An antibody Fv against ribosomal protein bL17

An arginine on one of the target's helices stood amid the site, with loops from both antibody chains gathered around it. The target was large ribosomal subunit protein bL17 from an unclassified Elusimicrobiota bacterium, possibly only one domain of it. Nothing was measured at the bench: all structures and binding effects were computational predictions.

Target sequence: MKNVKNRKIGRETQHRFSTLRSLSTALIENESIKTTLPKAKELVKYASKIITKAKKGGLANRRLVLRDIKSSLAISKLFGPLSERFKDRPGGYTRIYKLGRRVSDGSEMAIVKLVE

Starting Fv: VH: EVQLQESGPSLVKPSQTLSLTCSVTGDSITKRGWSWIRKFPGNKLEYMGYIDYSGNTEYHPSLKSRISITRDTSKNQHYLQLSSVTTEDTATYYCANDDLEYWGEGTLVTVSA VL: DIVLTQSPATLSVTPGDSVSLSCRASQSILSFLHWYQQKSHESPRLLIKYANNRESGIPSRFSGSGSGTDFTLSINSVETEDFGMYFCQQSYADTDTFGGGTKLEIK

Backbone model:
Amino acid sequence: MKNVKNRKIGRETQHRFSTLRSLSTALIENESIKTTLPKAKELVKYASKIITKAKKGGLANRRLVLRDIKSSLAISKLFGPLSERFKDRPGGYTRIYKLGRRVSDGSEMAIVKLVE
Amino acid sequence: EVQLQESGPSLVKPSQTLSLTCSVTGDSITKRGWSWIRKFPGNKLEYMGYIDYSGNTEYHPSLKSRISITRDTSKNQHYLQLSSVTTEDTATYYCANDDLEYWGEGTLVTVSA
Amino acid sequence: DIVLTQSPATLSVTPGDSVSLSCRASQSILSFLHWYQQKSHESPRLLIKYANNRESGIPSRFSGSGSGTDFTLSINSVETEDFGMYFCQQSYADTDTFGGGTKLEIK
């Protein structure tokens, strides 16, 4: 939501963004990550914005990506091979594969992968 | 296909204002940011500052009191002005995009009495 | 400012030799390190971006490596057209900075 970015957000929302930044970094580094289905759906949206900014380039987009990504490997991949891989793709950089429920707590699990 | 070309005087007297033009072809200057860089005698490169796609500027702190970067979107040009020059401002001046991927040919400006 | 220290200052080689040029940053810049070549009377040419990504049109004999504070540009089997100046540049901080350069010259 647009207003979430323009307002001081609560501690719970900041924690969710911290989690999404960590998941996005791991997704970019490994091109695959396992998480709960609700987090996978959020991750797809969040990571898509980061990938789109990296493709556009320029100082403004570098600054925005750096807010979210603090990994040397992820930065190099994002602005190099991933930008090249997705240069002609307008979106849809990821795919969710549902894995069923986790035994311990019944959570619906999924894998998120970057598309080829 | 993006091409940049610097133009302006090659000789400027101390205390005057150095004024350079960067002409851009092959893309609109409103689609990205643009930078000025200079190379001193002795091969030292200095990033001077930039103007972003919205027209906002940022300058190297050591130059902030003397530098102005502007643009004219109708002419697809951006400009460098450096006031109160001294002989220490003698350098080859380059314009480039903000990612420093495309560079102009450069223009030597000598500051001499 | 982030200081980039390039070494060696000058590297004299024979065509066919393989060489490595060093760039060291005064603090971590992640992978925001780029390499440029500048030949006599030419403008700088981007070779490698974001530590290890070769720019389109750059020969495969050029490669980059490193992250954080230590970065290397490697040229495998130097050709006569490769002689000139090599600069590193960081784009991590708001104020970009350049290294002092390495001159690659014929022995």

Below, HC and LC mark the antibody's heavy and light chains, unprefixed residues belong to the target, and numbering runs sequentially along each chain. The arginine, R62, began in a salt bridge with HC D99, flanked by LC F32 and LC Y50. Each round mutated the incumbent, the best design so far.

In round 1, the LC S31A variant's predicted grip was tighter than before. This CDR-L1 serine had hydrogen-bonded to the backbone of S72 while resting against S72, I75 and S76. Alanine kept the packing, and the backbone of LC L30 gained a hydrogen bond to S72. The hydroxyl was apparently dispensable, and the variant became the incumbent.

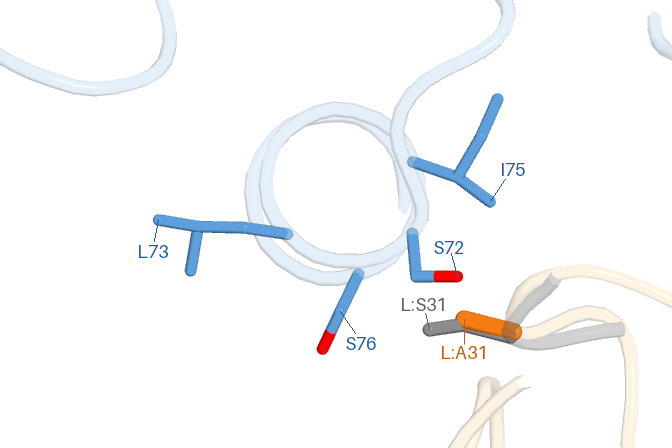
LC S31A beside S72, I75 and S76, with the old side chain gray, the new one orange and target residues blue. These views use one predicted model apiece and draw its polar contacts as dashes; a bond that most other predictions lack is treated as absent in the text.

Round 2 combined LC L30S, N52Q, Y92I and D96E, and predicted binding deteriorated. LC S30 traded packing against K70 for a hydrogen bond to its backbone, LC Q52 touched S76 without the former hydrogen bond, and LC I92 stayed against L66. LC E96 gained a salt bridge with R62. The set was discarded, though no single mutation could be blamed.

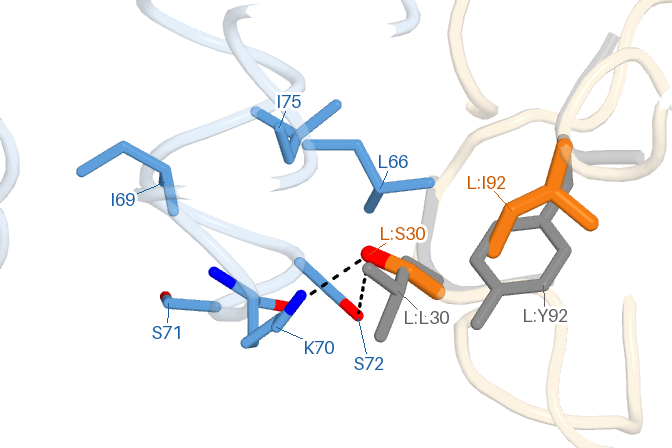
LC L30S and Y92I near L66, K70 and S72.

With LC Y50V in round 3, recognition was expected to deteriorate sharply. The CDR-L2 tyrosine had lain against R62, I75 and F79. Valine kept the backbone hydrogen bond to S76 and still met F79, but reached neither R62 nor I75. Small gains by neighbors evidently could not replace the broad ring, which was retained.

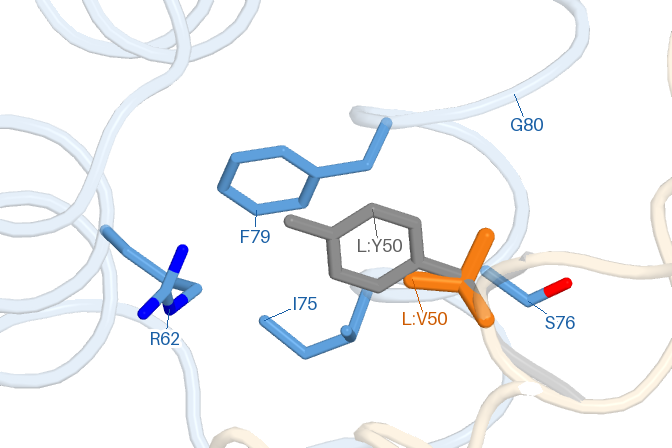
LC Y50V among R62, I75, S76 and F79.

In round 4, the LC L30D variant's modelled grip was far looser. Leucine had rested against K70, whereas the aspartate variant could not be placed reliably on the target. A nearby lysine might seem to invite an acid, but its hydrocarbon stem may have been the more useful surface. Leucine stayed.

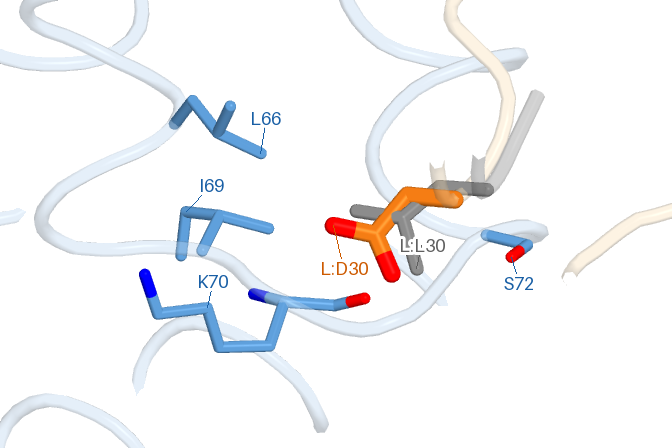
LC L30D near L66, K70 and S72.

Round 5 brought LC Y50D, and computed binding fell far below the incumbent's. No dependable bound structure emerged, so new contacts could not be read. Like valine, aspartate lacked a ring to span R62, I75 and F79, and it probably also put charge against nonpolar surface. It was dropped.

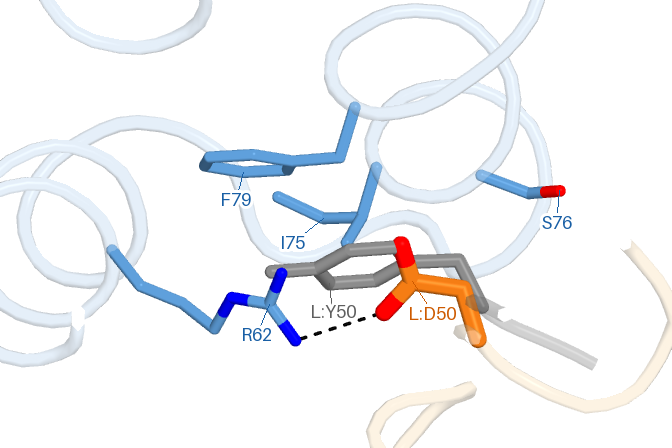
LC Y50D facing R62, I75 and F79.

Under LC S91Y in round 6, predicted recognition deteriorated greatly. Both side chains touched R62 from CDR-L3, but with tyrosine, LC A31 lost contact with S76, and LC N52 and LC N53 lost hydrogen bonds to it. The added bulk seemingly shifted the light chain against the target, and serine remained.

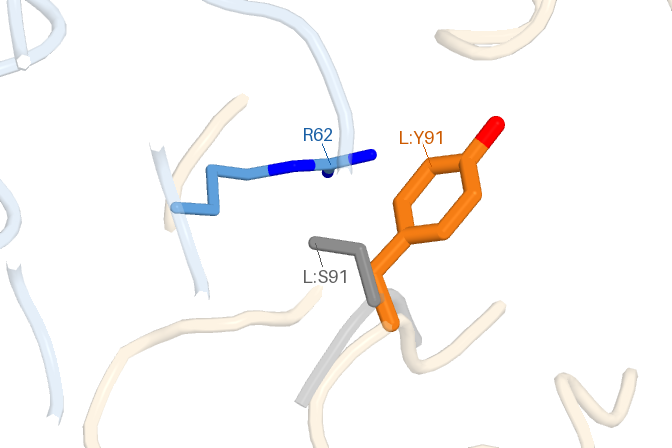
LC S91Y beside R62.

In round 7, the LC Y92S variant's predicted grip was looser. Tyrosine had covered L66, while serine only grazed L59 and L66. Other residues gained contacts, including a salt bridge from LC D96 to R62, but HC D98 lost its hydrogen bond to L59. The exposed leucine probably needed a larger partner, and tyrosine was kept.

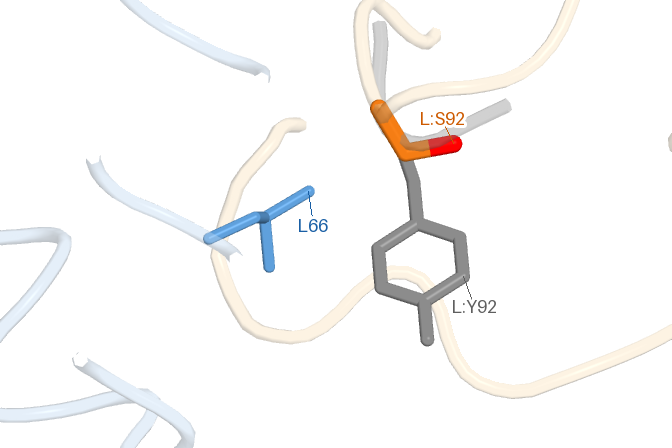
LC Y92S beside L66.

Round 8 introduced LC A31L, and modelled binding deteriorated steeply against the incumbent. Alanine had nestled against S72, I75 and S76, but leucine yielded no trustworthy complex. Since serine and alanine had both fitted, lack of room was the likely cause. Alanine stayed.

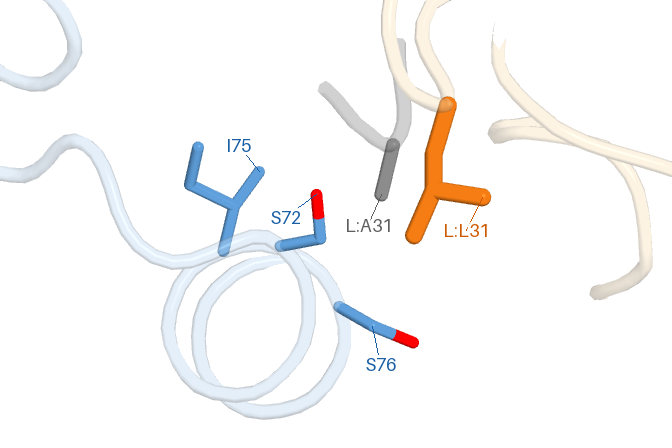
LC A31L against S72, I75 and S76.

With LC D96A in round 9, recognition was predicted to improve. The CDR-L3 aspartate had merely brushed R62, and alanine made no lasting target contact. The contacts did not explain the gain, although an acid at this spot may have cost more in lost hydration than it returned by pairing. The variant became the incumbent.

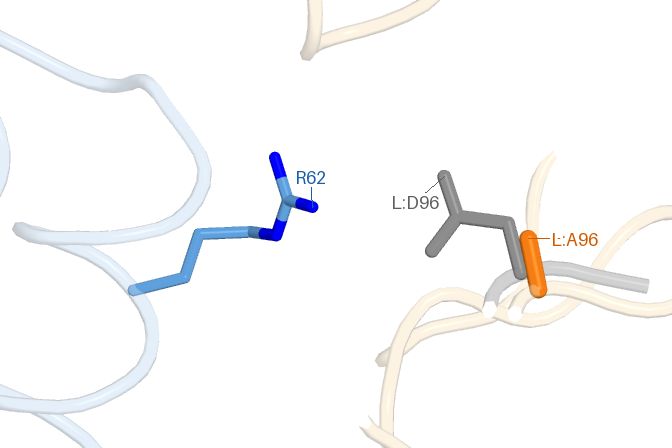
LC D96A near R62.

In round 10, the HC D52E variant's computed grip was neither appreciably tighter nor looser. The longer side chain reached from CDR-H2 to form a salt bridge with R63, where aspartate had made no regular contact. R63 already had acidic partners, so another perhaps added little. The mutation was not adopted.

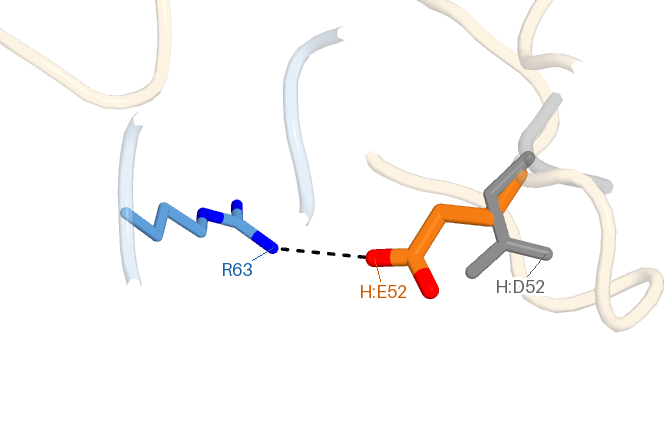
HC D52E near R63.

Round 11 joined HC G55L, N56K and E58G with LC N52V, and predicted binding improved over the incumbent. HC position 55 stayed clear of the target, HC K56 brought a like charge near R63, and HC G58 gave up the salt bridge to it. HC Y50 also lost a hydrogen bond to R63. LC V52 only skimmed S76, to which asparagine had hydrogen-bonded, and LC A31 lost touch with S76.

Meanwhile, HC Y53 gained packing against A60, and LC D94 against L59. That packing may have outweighed the polar losses, but no mutation could be credited alone. All four passed into the new incumbent.

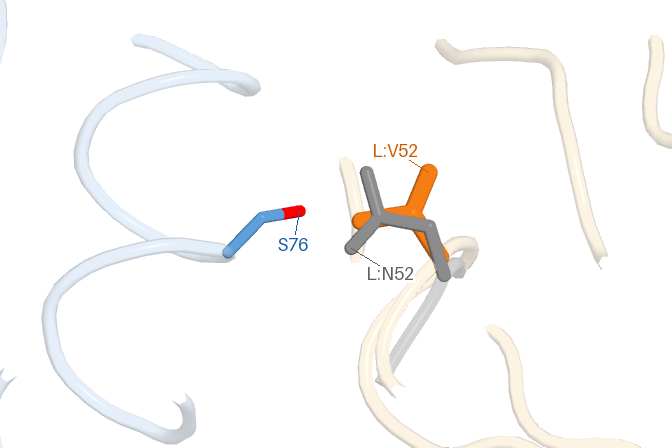
LC N52V beside S76.

Given HC D98F in round 12, recognition was expected to deteriorate. The CDR-H3 aspartate had lain against G58 and L59 and hydrogen-bonded to the L59 backbone. Phenylalanine touched L59 and R62 but could not make that bond, and HC D99 lost both its hydrogen bond to G58 and its salt bridge with R62. The ring apparently unsettled the loop, and aspartate was retained.

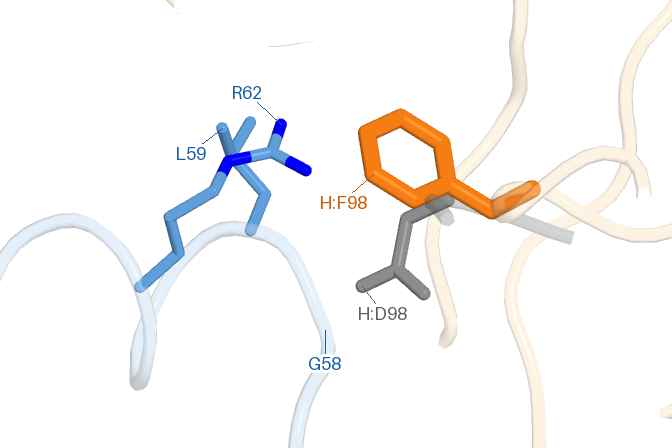
HC D98F among G58, L59 and R62.

In round 13, the LC F32Y variant's predicted grip was essentially unchanged. Either ring lay against R62, L66 and I75, and LC L30 picked up contact with I75. The ring seemed to do the work, with the hydroxyl merely tolerated. Phenylalanine stayed.

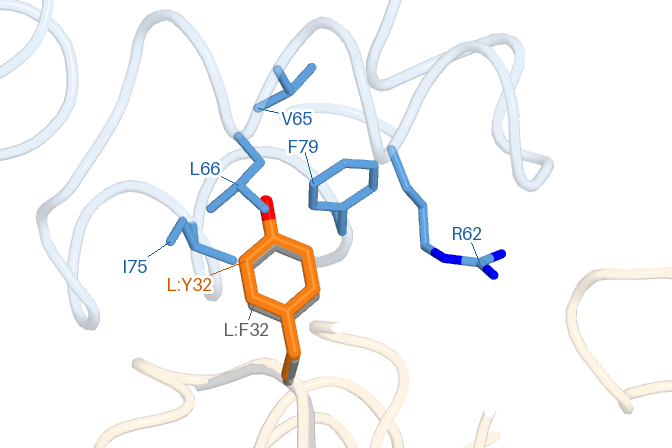
LC F32Y among R62, L66 and I75.

Round 14 made HC D98L, and computed binding deteriorated relative to the incumbent. Leucine still met L59 but lost the contact with G58 and the hydrogen bonds to L59 and R62. As with phenylalanine, HC Y53 also left A60. Both results suggested that nonpolar contact could not replace a short, hydrogen-bonding side chain here, and the mutation was discarded.

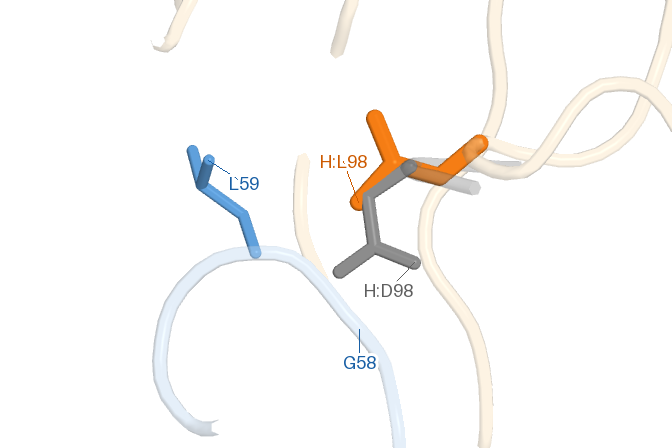
HC D98L beside G58 and L59.

With HC Y53K in round 15, modelled recognition continued about unaltered. Tyrosine had rested against A60, which lysine scarcely reached, so that contact probably contributed little by itself. The incumbent stood.

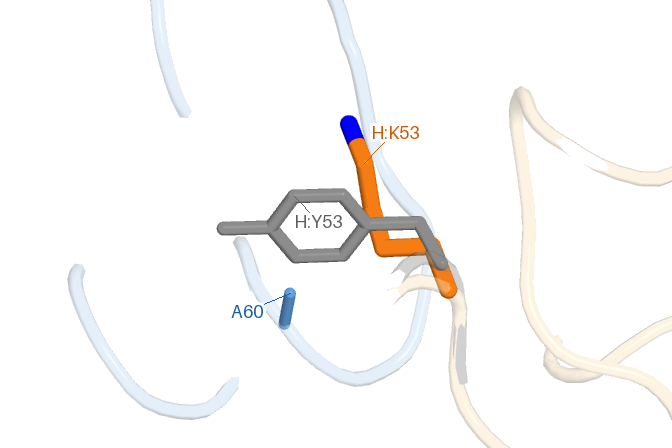
HC Y53K near A60.

The best design overall was the one from round 11, carrying LC S31A, N52V and D96A with HC G55L, N56K and E58G. It was predicted to bind far better than the starting Fv, through a confidently modelled interface.

Final Fv: VH: EVQLQESGPSLVKPSQTLSLTCSVTGDSITKRGWSWIRKFPGNKLEYMGYIDYSLKTGYHPSLKSRISITRDTSKNQHYLQLSSVTTEDTATYYCANDDLEYWGEGTLVTVSA VL: DIVLTQSPATLSVTPGDSVSLSCRASQSILAFLHWYQQKSHESPRLLIKYAVNRESGIPSRFSGSGSGTDFTLSINSVETEDFGMYFCQQSYADTATFGGGTKLEIK

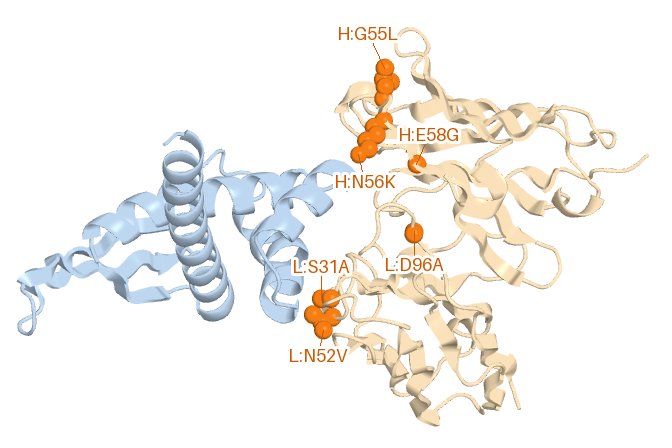
The whole final complex, with the target pale blue, the binder pale orange and side chains that differ from the start as orange spheres.

The predictions favored a binder that enclosed R62 and covered the nonpolar surface beside it. That meant an aromatic ring at LC 50 across R62, I75 and F79, phenylalanine or tyrosine at LC 32, a large side chain at LC 92 over L66, and leucine at LC 30 against K70. Small residues suited LC 31, where alanine was preferred, and LC 91, while alanine surpassed aspartate at LC 96. On the heavy chain, aspartate at HC 98 held the L59 backbone, alongside HC D99 paired with R62.

The predictions disfavored bulk at LC 31 and LC 91, nonpolar replacements at HC 98, and aspartate at LC 30 or LC 50. Although the site carried several positive charges, adding acids brought no predicted gain, and close fit appeared to matter more than extra salt bridges.